# Reading a minibinder interface, one side chain at a time

The target is the transcriptional regulator HTH-type FeoC domain-containing protein from Pseudomonadota.

Target sequence: MILSELRNYLQDKRRVTLNDLVLHFHVDANALRGMLGKWISKGKVRISPAGSNCGSSCCKCDPLLTEIYEWVD

Starting binder sequence: SKEKAAEEALDLIKEVIEDVDNKDLRKVFLRDLRMVRRHFEEVLAGLGGDPEEEMKAVARAMIDLLDDIRTLYDDVDEELASEIYSHAGEILN

Co-folded model of the target and the binder:
């Protein structure tokens, strides 16, 4: 289901922005933060501040949608 | 009775989801449950492939959904989860 798909996507991409996840899964950003937050508390995922751009044309991204999530074993 | 087992499992999974405290996560889990229920209803209507194999796919999806919830929530009622797994196992066997 959604968690398996999210895990596979993160493992494949390694580092993704929240905006990428919203666009890919069509899931509300707050729901994604909830899932990722639970994994962060379990040590499965790491959050980084916006370290990379969401692309030159994505300067209009919501600042909260630019946080980066990385899958960690 | 596999159809009855599927119906009961889906109802129990809904009860698990309604106890999820994050409203945004609850909406996503309810969306996933709705998709599994739609698949079940399609099997009952004779849509798709072999009905027996399609019912097993429904049972696997129910297990996957419950496992997703339990990955995020350690406090899911173990008796309720056991009943859901039992109904899904009945369909798979």
């Amino acid at each position: 289901m959604i968690l398996s798909e999210l895990r596979n996507y993160l493992q494949d991409k390694r580092r993704v922005t929240l905006n990428d996840l919203v666009l890919h899964f069509h899931v509300d950003a707050n729901a994604l933060r909830g899932m990722l937050g639970k994994w962060i508390s379990k040590g499965k995922v790491r959050i980084s501040p916006a370290g990379s751009n969401c692309g030159s044309s994505c300067c209009k991204c919501d600042p909260l949608l630019t946080e980066i999530y990385e899958w960690v074993d | 009775s596999k159809e009855k087992a599927a119906e009961e499992a889906l109802d129990l999974i809904k009860e698990v989801i309604e106890d999820v405290d994050n409203k945004d996560l609850r909406k996503v889990f309810l969306r996933d449950l709705r998709m599994v229920r739609r698949h079940f209803e399609e099997v009952l209507a004779g849509l798709g492939g072999d009905p027996e194999e399609e019912m097993k796919a429904v049972a696997r999806a129910m297990i996957d959904l419950l496992d997703d919830i339990r990955t995020l929530y350690d406090d899911v009622d173990e008796e309720l989860a056991s009943e859901i797994y039992s109904h899904a196992g009945e369909i798979l066997n």

All structures and binding effects here are model predictions, so experiments might show something different.

## 1. L65→K

Binder L65, in helix 3, rests against target M1. With lysine here, predicted binding is a step back from the starting design, which remains the template. The mutant has no reliable bound position, possibly because a charged side chain is a poor partner for a nonpolar methionine.

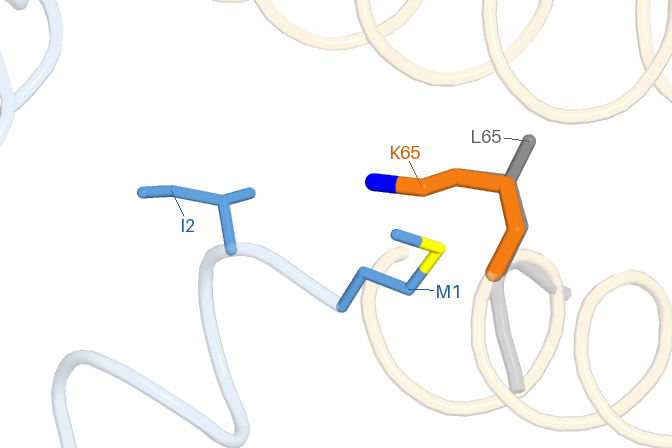
L65→K beside target M1 and I2, with the old side chain in gray, the new one in orange and target residues in blue. The close-ups each come from a single predicted structure, whose polar contacts are dashed; the text counts only contacts that most of the models share.

## 2. L72→Q

Binder L72, also in helix 3, sits among target L3, M35 and K38. Built into the template, glutamine loosens predicted binding and is dropped. No clear docking emerges. The amide probably suits this largely hydrophobic patch poorly, since burying it costs hydrogen bonds to water.

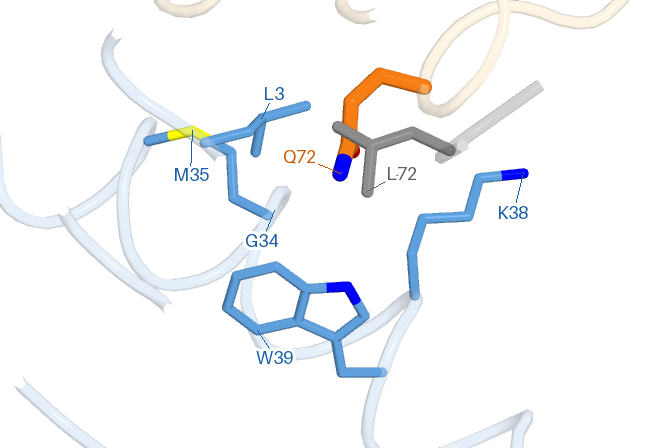
L72→Q among target L3, M35, K38 and W39.

## 3. D68→I

In helix 3, binder D68 touches target M1 and L3 and hydrogen-bonds to the backbone of I2 and L3. With isoleucine, the binder is expected to bind far less avidly, so aspartate stays. The mutant's placement is uncertain. Backbone NH groups at the start of a helix welcome a carboxylate, and isoleucine likely leaves those of the target unsatisfied.

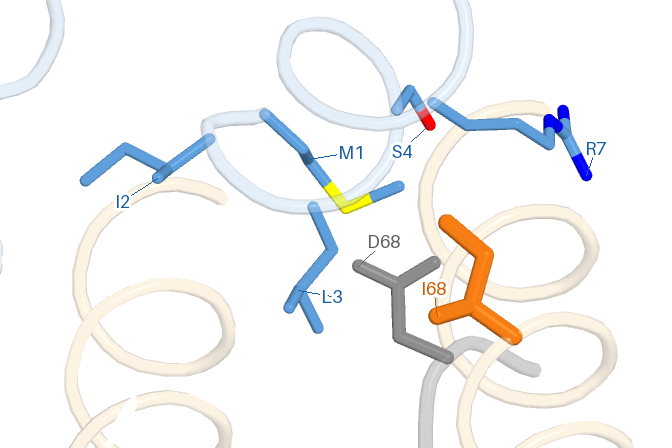
D68→I near target M1, I2, L3 and S4.

## 4. D68→Y

Tyrosine now replaces the same backbone-binding aspartate. The computed verdict is strongly destabilizing for binding, and the template stands. Again the complex is poorly defined. Tyrosine can form hydrogen bonds, but its bulky, neutral ring presumably cannot stand in for a compact carboxylate.

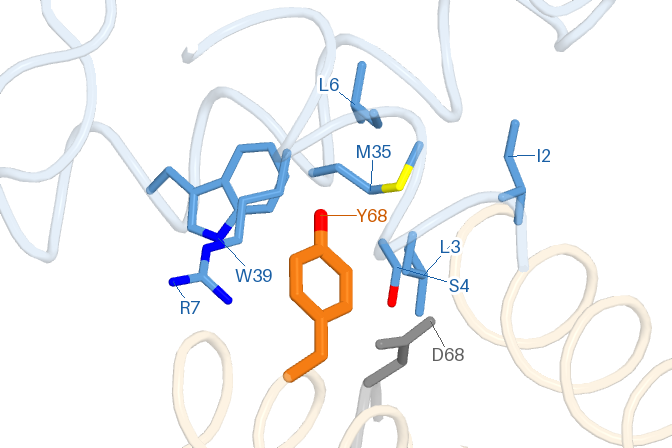
D68→Y with target I2, L3, S4, R7 and W39.

## 5. R31→W

Binder R31, in helix 2, only grazes target I2, F25, H26 and V27. The tryptophan mutant is judged detrimental to predicted binding and is set aside. W31 finds no lasting partner. Binder L72 gains contact with target W39, but binder D68 loses its bond to the target I2 backbone, which may contribute to the decline.

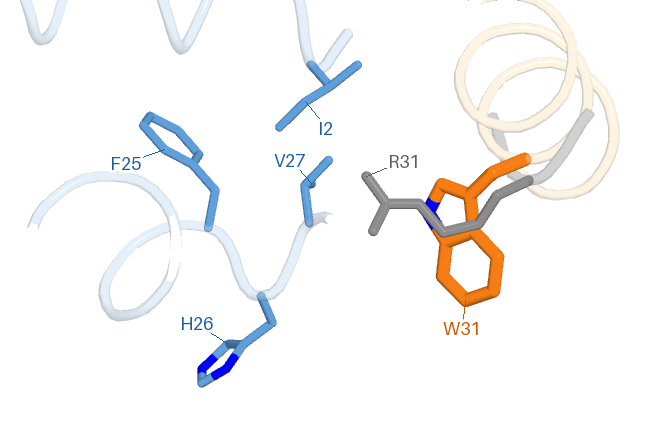
R31→W near target I2, F25, H26 and V27.

## 6. D32→W

Consider tryptophan in place of binder D32, a helix 2 residue that brushes target M1 and I2. The change tends to worsen modelled binding and is not kept. With no dependable bound arrangement, we can only suggest that the large ring crowds the target's N-terminus.

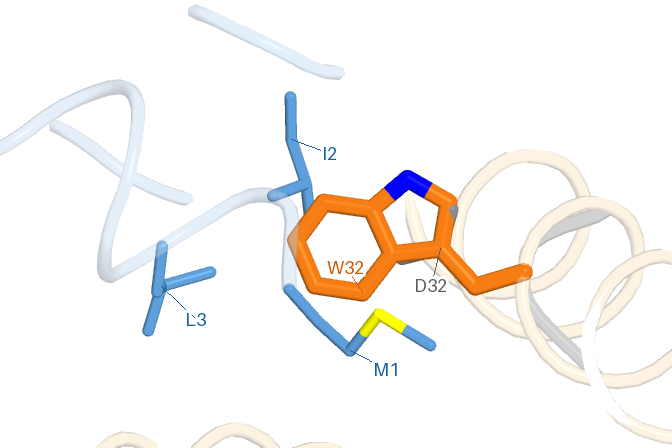
D32→W laid onto the template's pose, beside target M1, I2 and L3.

## 7. D24→R

Binder D24, in helix 2, contacts target N30 and A31 and lies near the similarly charged target D28. Arginine here is a predicted regression, leaving the template unchanged. The mutant cannot be placed with confidence. Reversing the charge should remove a repulsion, so simple electrostatics does not explain the result.

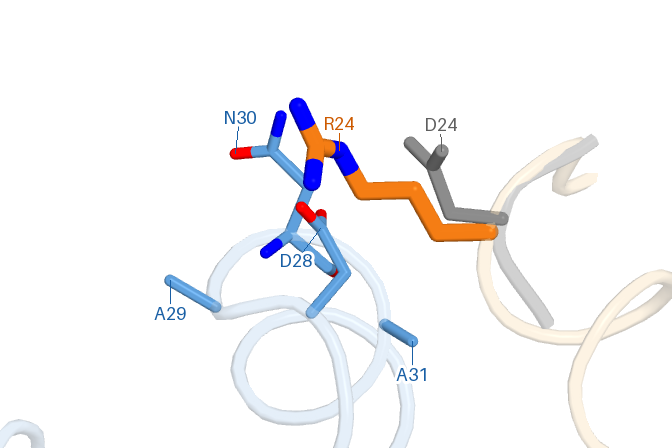
D24→R laid onto the template's pose, beside target D28, N30 and A31.

## 8. L72→I

Isoleucine replaces the binder leucine that meets target L3, M35 and K38. Introduced into the template, it roughly preserves predicted binding, and leucine is retained. I72 reaches the same partners. Compared with glutamine, this suggests that hydrophobic character matters more here than exact branching.

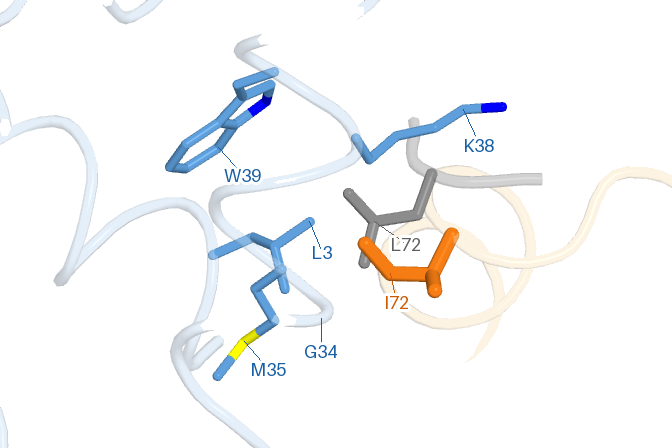
L72→I among target L3, M35, K38 and W39.

## 9. L25→V

Binder L25, in helix 2, lies along a target helix at A31, G34 and M35. With valine, the binder is predicted to bind far more avidly, and this mutant becomes the template.

V25 keeps target G34 and M35. Binder F29 gains target L3, binder T71 trades target L3 for W39, binder D68 adds a bond to the target S4 backbone, and binder V28 leaves target I2. Glycine lets a neighboring helix come close, so the shorter, β-branched valine may help the whole interface settle.

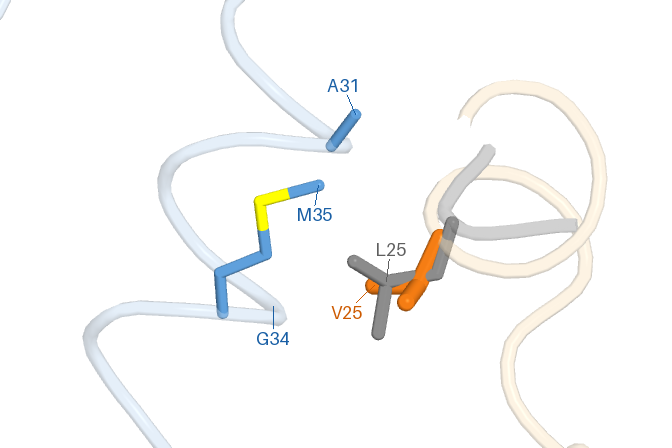
L25→V against target A31, G34 and M35.

## 10. V25→I

Binder V25, touching target G34 and M35, grows by one carbon to isoleucine. The change is computed to stabilize binding and is carried forward. Its partners stay the same. Isoleucine plausibly keeps the fit of a β-branched residue while offering more nonpolar surface.

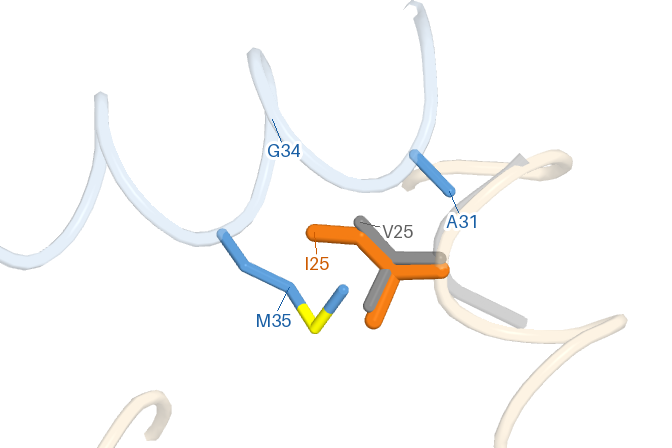
V25→I against target A31, G34 and M35.

## 11. D24→N

Asparagine removes the charge of binder D24, which still meets target N30 and A31 near D28. The predicted verdict is detrimental, so D24 stays. N24 keeps both contacts and escapes the like-charge pairing, which leaves the loss unexplained by the interface.

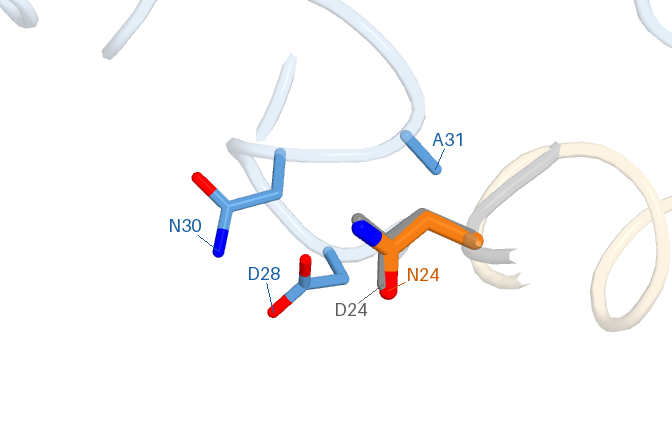
D24→N beside target D28, N30 and A31.

## 12. L72→E

Consider glutamate at binder L72, which now nestles against target L3, M35, K38 and W39 while its backbone hydrogen-bonds to target K42. Modelled binding worsens greatly, and the template holds. No convincing complex forms. Despite the nearby lysines, burying a charge in this patch is probably costlier still than burying glutamine's amide.

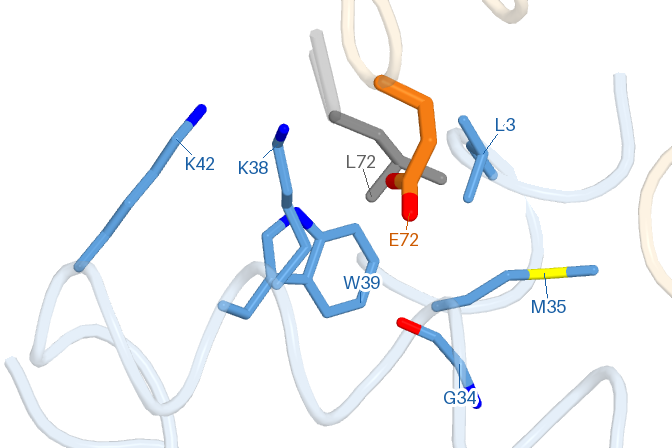
L72→E among target L3, M35, K38, W39 and K42.

## 13. T71→E

In the template, binder T71 of helix 3 engages the target only through a backbone hydrogen bond to K42. Glutamate here is a predicted improvement and gives the new template.

E71 forms a salt bridge with target R7, hydrogen-bonds to W39 and lies against L3 and W39. Its length and charge likely reach partners that threonine cannot. Binder R31 and D32 also gain contact with target I2, and D32 takes over the I2 backbone bond from binder D68, while binder F29 loses target L3.

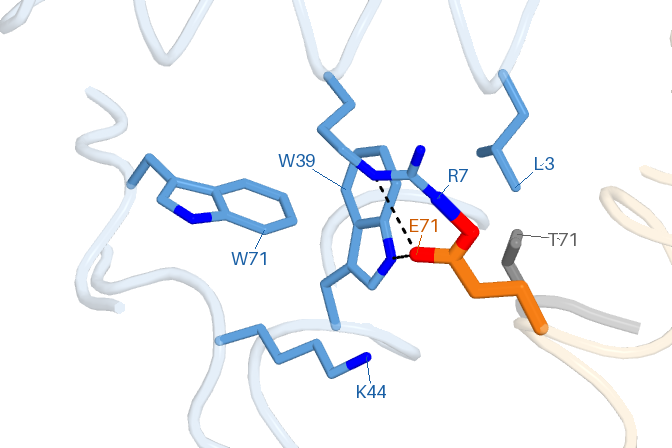
T71→E with target L3, R7 and W39.

## 14. I25→Q

Glutamine replaces binder I25, which covers target G34 and M35. Placed in the template, it sharply loosens predicted binding and is rejected. Q25 hydrogen-bonds to the target A31 backbone but gives up the old packing. Binder D68 trades its bonds to target S4 for one to I2, and binder R31 loses its contact with I2. The new polar contact apparently cannot repay the lost hydrophobic fit.

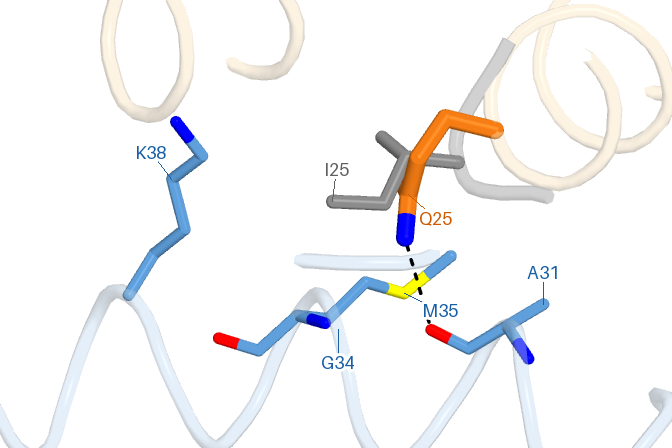
I25→Q near target A31, G34, M35 and K38.

## 15. D24→L

Binder D24, against target N30 and A31 and close to D28, becomes leucine. The mutant is expected to bind about as before, so the template is kept. L24 touches N30 and A31 too. A negative charge thus seems dispensable, though the contacts do not tell us why leucine is tolerated when asparagine and arginine are not.

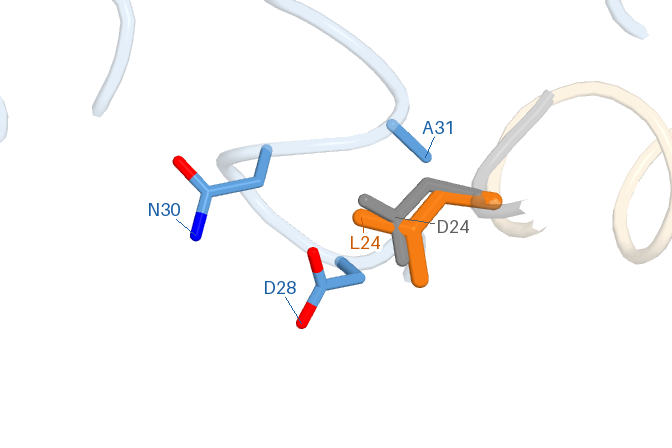
D24→L beside target D28, N30 and A31.

## 16. V36→F

Binder V36, in helix 2, touches target M1. Phenylalanine is computed to be strongly destabilizing for binding, and valine stays. F36 still meets M1, as binder D64 now does, and binder D68 gains bonds to the target M1 and I2 backbone. However, binder V28 and R31 lose target I2, and R31 loses its bond to the target H26 backbone. The larger ring may wedge helix 2 away.

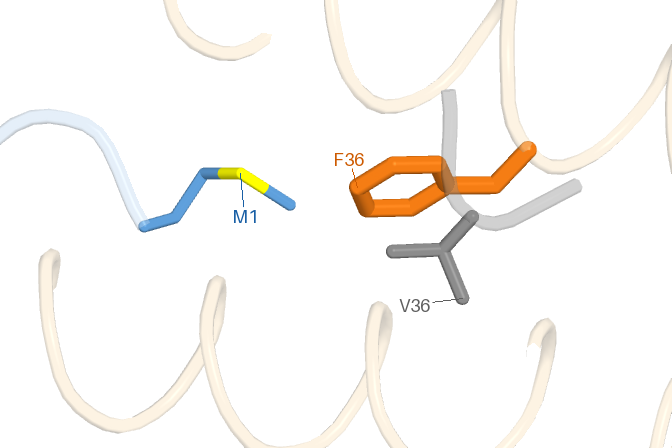
V36→F beside target M1.

## 17. I25→R

Arginine takes the place of binder I25 over target G34 and M35. The prediction rates this mutant highly detrimental, and it is discarded. R25 only skims target A31, G34 and M35. Binder D68 gains bonds to the target M1 and I2 backbone, but binder D24 loses target N30, and binder R31 and D32 no longer press against target I2. A long, charged side chain probably prevents the helices from fitting closely.

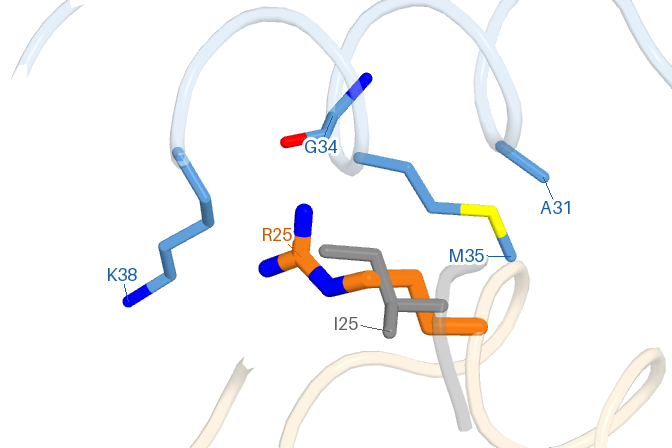
I25→R near target A31, G34, M35 and K38.

## 18. G89→L

Consider leucine at binder G89, a helix 4 position with no persistent target contact. The change tends to leave predicted binding alone and is not adopted. L89 also stays clear of the target, which likely explains the indifference.

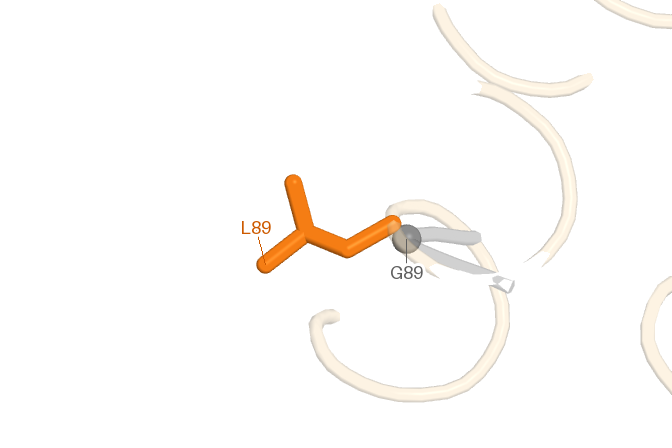
G89→L, with no target residue close enough to be drawn.

## What this target wants from a binder

The best design is mutant 13, which carries L25→I and T71→E relative to the start. It ranks far above the start in predicted binding, and its interface is modelled with confidence.

Final binder sequence: SKEKAAEEALDLIKEVIEDVDNKDIRKVFLRDLRMVRRHFEEVLAGLGGDPEEEMKAVARAMIDLLDDIRELYDDVDEELASEIYSHAGEILN

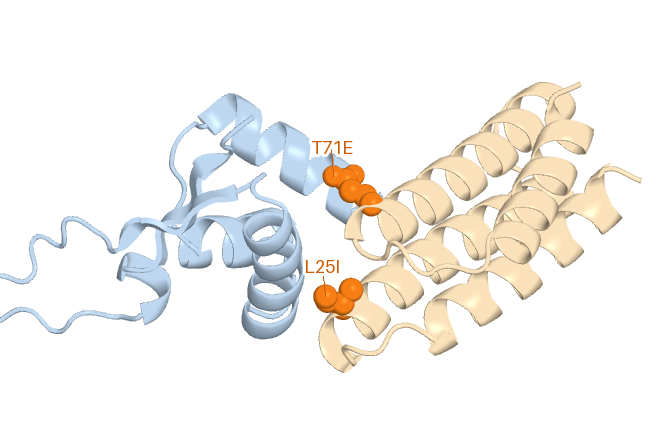
The final complex, with the target in pale blue, the binder in pale orange and side chains that differ from the start as orange spheres.

The predictions favor close hydrophobic packing from binder helices 2 and 3. Position 25 does best with a β-branched residue against target G34 and M35, isoleucine ahead of valine and both well ahead of leucine. Position 72 accepts leucine or isoleucine at the patch around target L3 and M35, while binder V36 and L65 cover target M1.

They also favor acidic side chains that have specific partners. Binder D68 bonds to the start of the target's first helix, at S4 in the final design, and binder E71 reaches target R7 and W39. Further polar links join binder D32 to the target I2 backbone, binder R31 to the target H26 backbone, and the untested binder D74 to target K42.

The changes to avoid, by these predictions, are polar or charged residues at binder positions 25 and 72, lysine at 65, large aromatics at 31, 32 and 36, and isoleucine or tyrosine at 68. At position 24, none of the replacements tried improves on aspartate, despite the like charge nearby on the target.